# Side-chain swaps in a minibinder against the kinase BtrW

The starting design was a 64-residue minibinder modelled against the serine/threonine-protein kinase BtrW from Planctomycetota. Its first helix lay across a largely helical surface and made most of the contacts, with the second helix supplying the rest.

Target sequence: MMWSEQAPISLRIFSLPAQLPVVRAAVEKTCELLGFDDQTTGQVVLSVDEALTNIIKHAYKSACDRPIEIELSVLETEALPALRISLRDYGCWVDPSLIRSRDLHDIRPGGLGVHIMKNCMDSVDYRQADGGGTLLTMTKNLPVQAREA

Starting binder: NISPELYRTLKQDHKTLQPVFKNILIEFGIEPTPELVRELVRNQLFSMFDFDGPEEIDEFMASV

Structure prediction before any mutation:
Amino acid sequence: MMWSEQAPISLRIFSLPAQLPVVRAAVEKTCELLGFDDQTTGQVVLSVDEALTNIIKHAYKSACDRPIEIELSVLETEALPALRISLRDYGCWVDPSLIRSRDLHDIRPGGLGVHIMKNCMDSVDYRQADGGGTLLTMTKNLPVQAREA
Amino acid sequence: NISPELYRTLKQDHKTLQPVFKNILIEFGIEPTPELVRELVRNQLFSMFDFDGPEEIDEFMASV
């Protein structure tokens, strides 16, 4: 495995919706290179889509000129190495338990966005970032074949 | 019409969201009928991609 926490891929974009497909493509390619199958790649991409749109709509109130910082790395410190994806914004902290999802029936507290990410990823963690904003960290365990490389 | 890039993204997320919403409904003790899953997927995509109105998302949903 050539990837590590000490050699991450870092992207900085603005909160401009036209730039989101570039992030999606980078994440999709990263999943391909790490050996994820199509279904797992779709789960990771969907989680990033949800996270990015939440930042734009809720943290930045649809402003299109605010920074979003993305980091892709591989965690190798545990028995189950994982792809780590972090997203940092500089908006207002929004407690994920209070985020209202776009559901038809308001099915559950905390909304559907967090449920979607937790269904897709192996871990999801929101923290208030030092210096303001939110740091979202998600992981997805690498497939067994990638571990043998 | 929906741009080719948006259509590709919608197709990918639509495919992934279907089993995700089935799982969520089961966790809540709600029957995951095809009709309910379809509506939840539509509403999620509508919210995620900030459509100006329902016409584009309804056209996409009719195509899948």

Binder Leu17, Val20, Phe21, Ile24 and Met48 covered a hydrophobic patch formed by target Leu46, Leu112 and Ile116. Around it, binder Arg8, Asn23 and Gln44 made polar links to target Glu28, Asn119 and Glu50, respectively.

All structures and binding changes were computed, not measured in the lab. Each step made one or more swaps in the binder and was compared with the best design so far, the current lead.

## p.Asn23Asp, p.Glu27Phe, p.Leu40Thr and p.Phe49Val

Asn23 hydrogen-bonded to target Asn119 and Leu40 rested on target Ile107, while Glu27 and Phe49 only grazed the target. Predicted binding was far worse than that of the starting design, which was kept. No reliable pose emerged, so no single swap could be blamed.

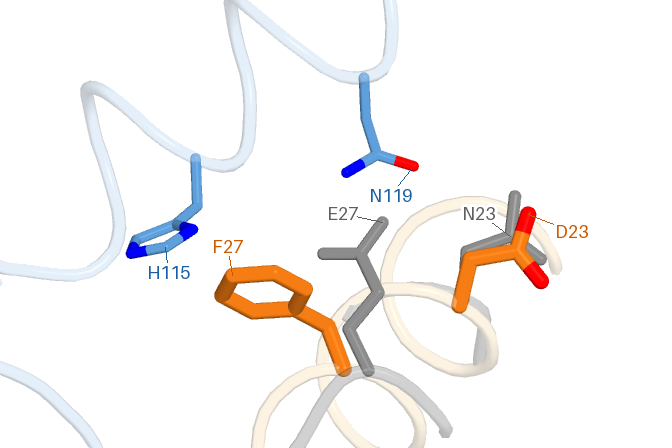
p.Glu27Phe and p.Asn23Asp laid onto the earlier pose near target His115 and Asn119, with old side chains gray, new ones orange and target residues blue. Here and below, any dashes link polar atoms that lie close in one sampled model; some don't hold up in repeat predictions, and the text doesn't count them.

## p.Gln12Arg, p.Leu25Ala, p.Ile30Glu and p.Ser47Tyr

Gln12, Leu25 and Ile30 made marginal contacts, and Ser47 formed a backbone hydrogen bond with target Lys57. Predicted affinity increased, and all four swaps entered the current lead. Tyr47 kept that bond, added one to target His58 and packed against target Thr53, Lys57, Pro109 and Gly110. Arg12 formed a salt bridge with target Glu28, and Glu30 met target Leu104, though close to the like-charged Asp103. The tyrosine's broad footprint plausibly helped, but was not tested alone.

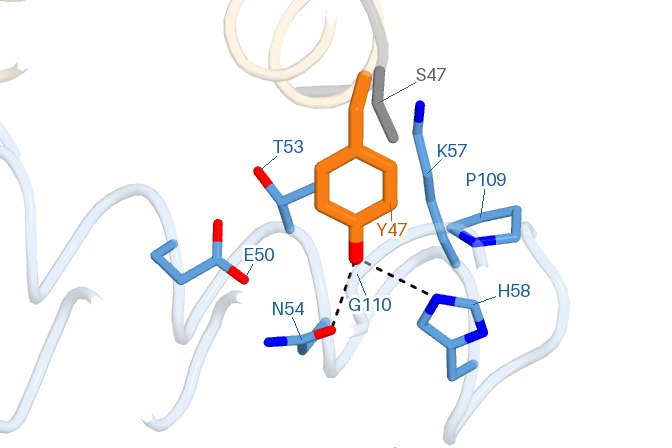
p.Ser47Tyr with target Thr53, Lys57, His58, Pro109 and Gly110.

## p.Phe28Leu

Phe28 spread over target Ser101 to Leu104, Leu112 and His115. The modelled association was about as strong as in the current lead, which stayed. Leu28 retained only target Leu104, suggesting that the ring's wider reach was dispensable.

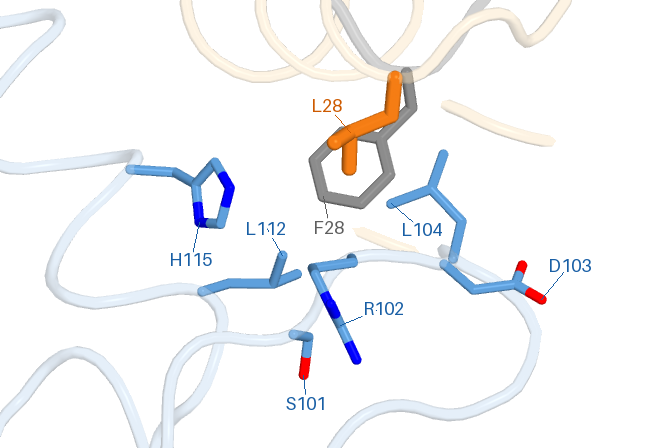
p.Phe28Leu with target Ser101 to Leu104, Leu112 and His115.

## p.Arg12Lys and p.Phe21Ile

Arg12 paired with target Glu28, and Phe21 covered target Leu112 and Ile116. Predicted binding roughly equalled that of the current lead, and neither swap was kept. Lys12 preserved the salt bridge, whereas Ile21 scarcely reached target Leu112. A smaller hydrophobic residue was apparently tolerable there.

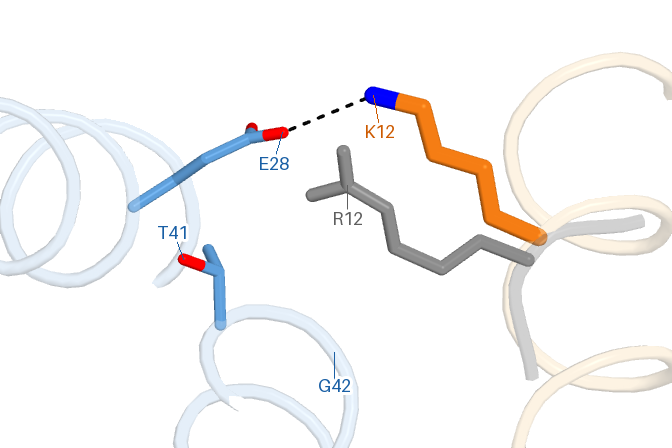
p.Arg12Lys with target Glu28, Thr41 and Gly42.

## p.Leu17Met

Leu17 spanned target Leu46 and Ile116. Computed affinity approximately matched the current lead, which was retained. Met17 held only target Leu46, but its similar size and hydrophobicity probably made it an adequate substitute.

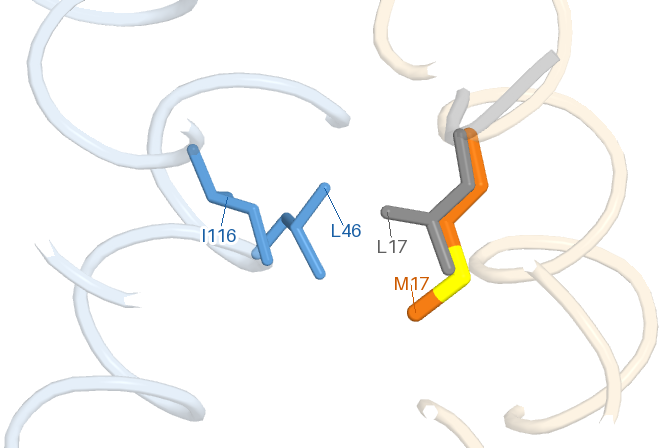
p.Leu17Met with target Leu46 and Ile116.

## p.Val20Lys, p.Glu27Gln, p.Leu36Phe and p.Phe49Met

Val20 sat against target Ile116 and Asn119, Glu27 hydrogen-bonded to that asparagine, and Leu36 and Phe49 were peripheral. The predicted association was far weaker, and the variant was dropped. It could not be placed with confidence. Lysine's charge beside the hydrophobic patch was one possible cause.

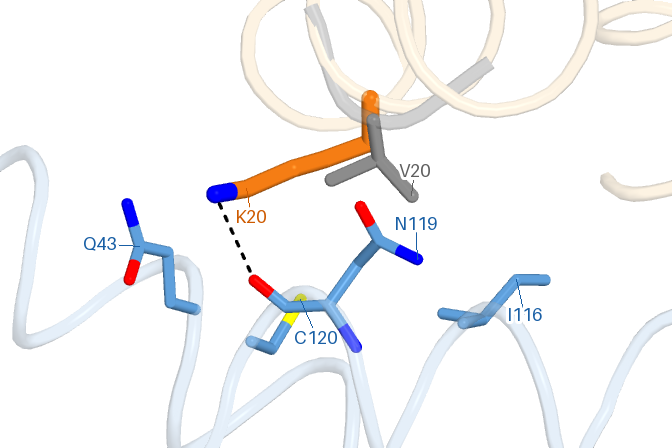
p.Val20Lys with target Gln43, Ile116, Asn119 and Cys120.

## p.Thr9Glu, p.Leu17Phe, p.Ile24Gln and p.Tyr47Leu

Thr9 touched target Arg24, Leu17 and Ile24 shared target Ile116, and Tyr47 lay against target Lys57 and its neighbours. Predicted binding was far worse than that of the current lead, which stood. Without a dependable pose, crowding at position 17, polarity at 24 and loss of the tyrosine all remained possible explanations.

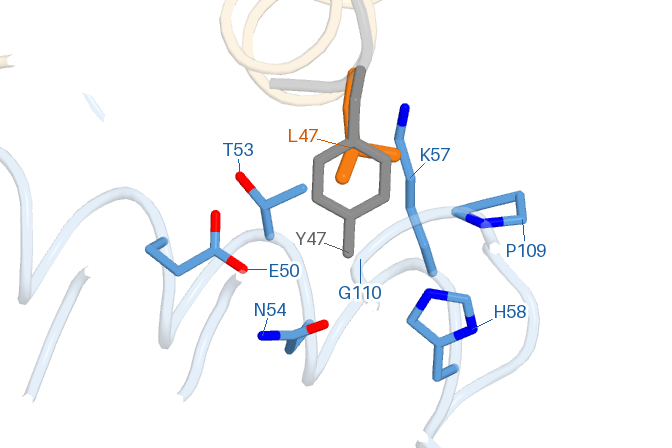
p.Tyr47Leu laid onto the earlier pose near target Thr53, Lys57, His58 and Pro109.

## p.Thr16Val, p.Phe21Leu, p.Phe28Leu and p.Gln44Leu

Thr16 contacted target Gly42, Gln43 and Leu46, both phenylalanines met target Leu112, and Gln44 hydrogen-bonded to target Glu50. Modelled affinity decreased, and the swaps were discarded. Val16 kept its contacts, but Leu21 and Leu28 covered less surface and Leu44 could not form the hydrogen bond. Since each ring had been removed before with little effect, losing both, or losing the bond, may have mattered.

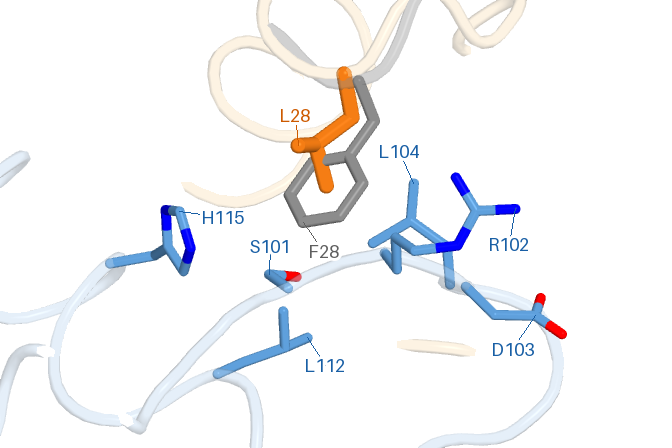
p.Phe28Leu with target Arg102, Leu104, Leu112 and His115.

## p.Asp50Asn

Asp50, in a binder loop, brushed target Pro17. The computed association was about as strong as in the current lead, which remained. Asn50 hydrogen-bonded to target Lys57, and binder Phe51 gained packing nearby, yet these additions brought no evident benefit.

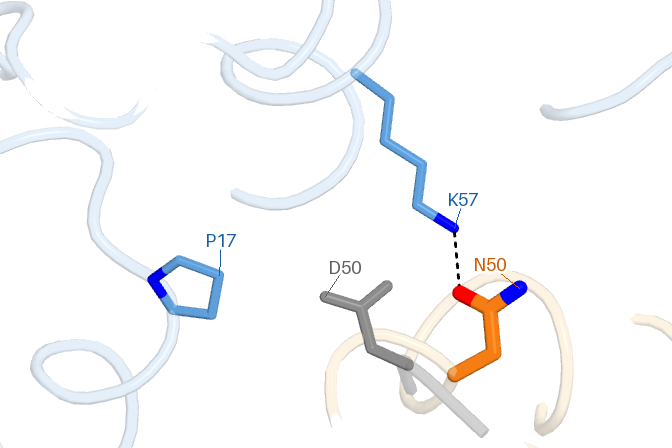
p.Asp50Asn with target Pro17 and Lys57.

## p.Tyr7Arg and p.Glu39Arg

Neither Tyr7 nor Glu39 contacted the target consistently. Predicted binding was better, and this variant became the current lead. Arg39 hydrogen-bonded to target His105, while Arg7 still had no stable partner. The new bond, or added positive charge facing a loop that carried target Asp103, may have helped, although the swaps were never separated.

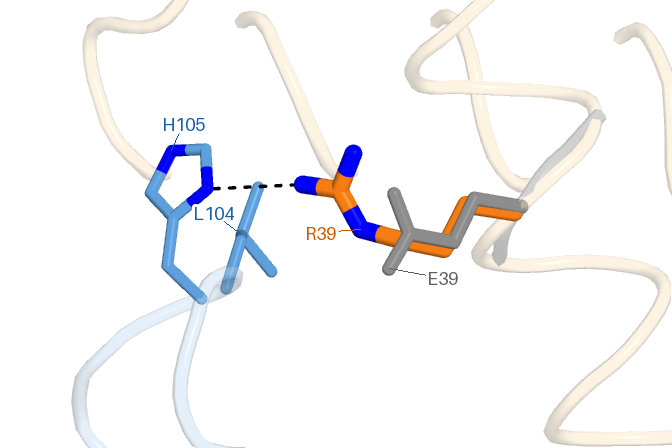
p.Glu39Arg with target Leu104 and His105.

## p.Ile24Val

Ile24 packed against target His115 and Ile116. Expected affinity roughly matched the current lead, so isoleucine stayed. Val24 made only glancing contacts, implying that close packing here was not essential.

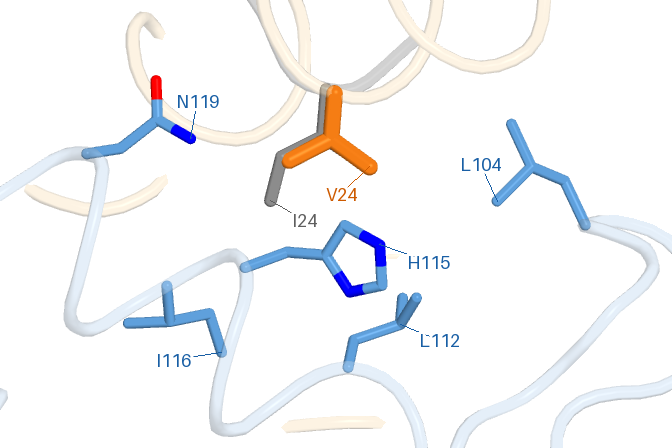
p.Ile24Val with target Leu112, His115 and Ile116.

## p.Ile24Leu and p.Phe28Asn

Ile24 again lay on target His115 and Ile116, and Phe28 on target Arg102, Leu104, Leu112 and His115. The modelled association was far weaker, and both swaps were rejected. Leu24 kept only target His115 and Asn28 only target Leu104, while binder Asn23 and Glu27 lost their hydrogen bonds to target Asn119. Leu28 had been tolerated with equally sparse packing, so asparagine's polarity or the altered branching at position 24 seemed likelier causes.

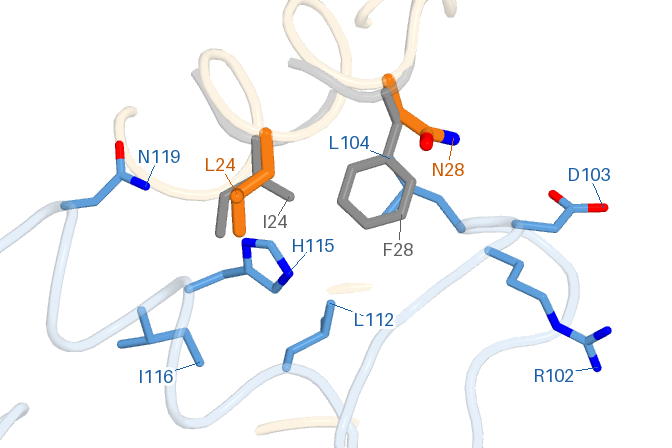
p.Phe28Asn and p.Ile24Leu with target Leu104, His115, Ile116 and Asn119.

## p.Phe21Tyr and p.Leu40Gln

Phe21 covered target Leu112 and Ile116, and Leu40 now rested on target Leu104. Predicted binding was far worse than that of the current lead, which was kept. The contacts did not explain this: both positions retained their packing, and Gln40 added a hydrogen bond to the backbone of target Leu104. Burying polar groups among hydrophobic side chains may have been costly.

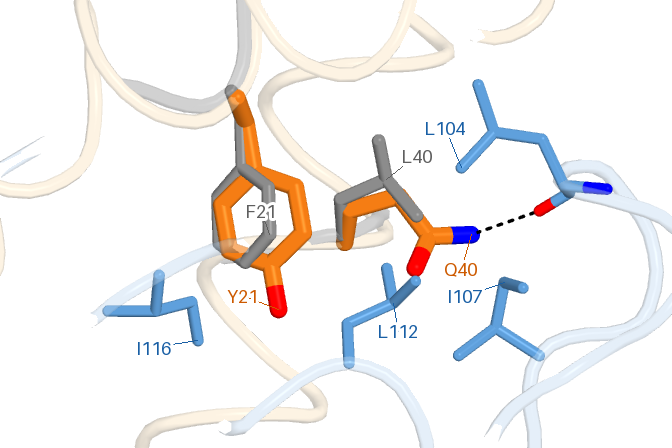
p.Leu40Gln and p.Phe21Tyr with target Leu104, Ile107, Leu112 and Ile116.

## p.Tyr47Ser and p.Asp50Gln

Tyr47 engaged target Thr53, Lys57, His58, Pro109 and Gly110, whereas Asp50 skimmed target Pro17. Computed affinity decreased, leaving the current lead in place. Ser47 kept only the backbone bond to target Lys57, and Gln50 remained marginal, making the missing tyrosine the more probable cause.

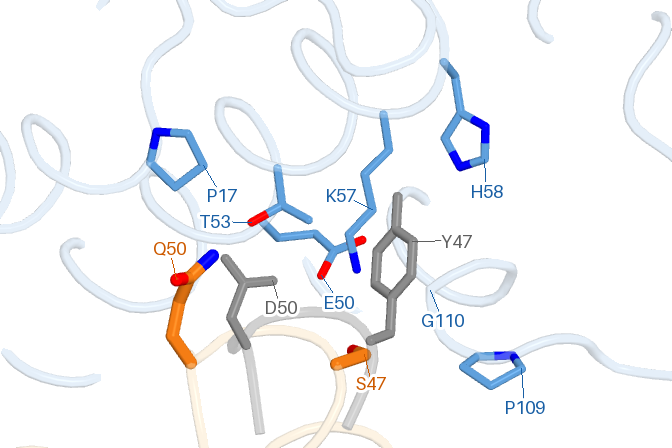
p.Tyr47Ser and p.Asp50Gln with target Pro17, Thr53, Lys57, His58 and Pro109.

## p.Arg12Gln

Arg12 formed a salt bridge with target Glu28 but also lay near the like-charged target Arg24. The predicted association was about as strong as in the current lead, and arginine was retained. Gln12 hydrogen-bonded to target Arg24 instead. That bond and the relief of repulsion perhaps offset the lost salt bridge.

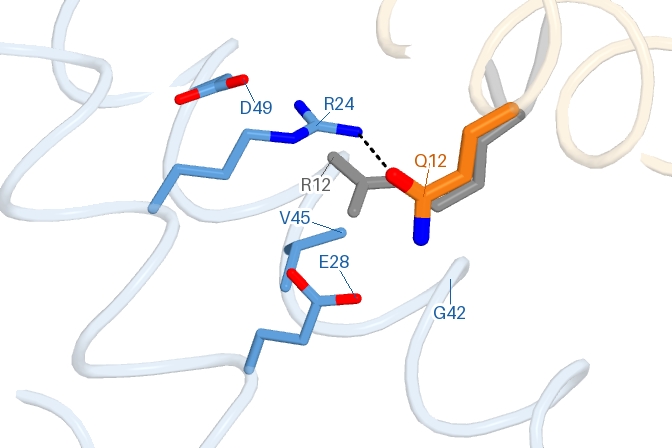
p.Arg12Gln with target Arg24, Glu28, Gly42 and Val45.

## p.Asp13His

Asp13 touched target Leu46, with its negative charge close to target Asp49. Predicted binding was better, and the swap joined the current lead. His13 packed against target Val45, Leu46 and Asp49 and hydrogen-bonded to the aspartate, while binder Arg12 gained a salt bridge to target Asp38. Histidine probably helped by replacing repulsion with a complementary contact.

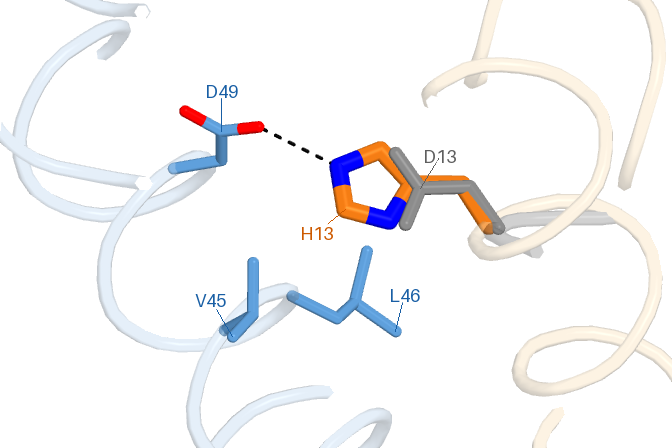
p.Asp13His with target Val45, Leu46 and Asp49.

## The final design and the target's preferences

This last variant was the best overall, with a confidently modelled interface and far better predicted binding than the start. It carried p.Tyr7Arg, p.Gln12Arg, p.Asp13His, p.Leu25Ala, p.Ile30Glu, p.Glu39Arg and p.Ser47Tyr.

Final binder: NISPELRRTLKRHHKTLQPVFKNIAIEFGEEPTPELVRRLVRNQLFYMFDFDGPEEIDEFMASV

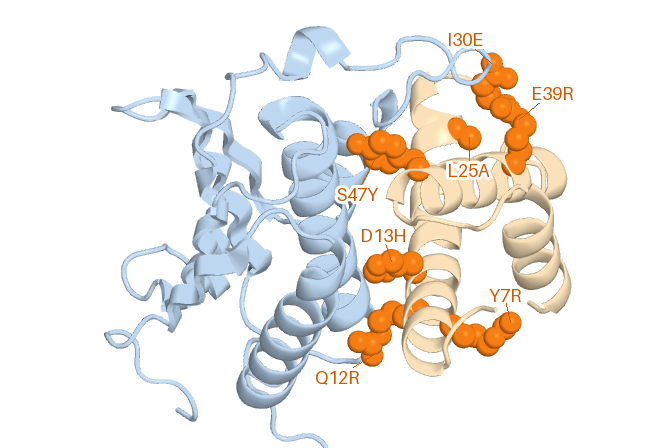
The final complex, with the target pale blue, the binder pale orange and side chains differing from the start as orange spheres.

The predictions favored hydrophobic side chains at binder positions 17, 20, 21, 24, 28 and 40, facing target Leu46, Leu104, Leu112 and Ile116. Conservative swaps at 17, 21, 24 and 28 were tolerated when only one of these positions changed.

Around this core, they favored histidine at binder position 13 opposite target Asp49, the only gain traced to a single swap, and tyrosine at 47 against target Lys57 and His58. Arginine at 39, near target Leu104 and His105, was favored together with arginine at 7. Position 12 accepted arginine, lysine or glutamine, and the best design kept polar residues at 23, 27 and 44 for target Asn119 and Glu50.

The predictions argued against an acidic side chain facing target Asp49 and against polar or charged groups in the hydrophobic core, although the latter were only ever tested alongside other swaps.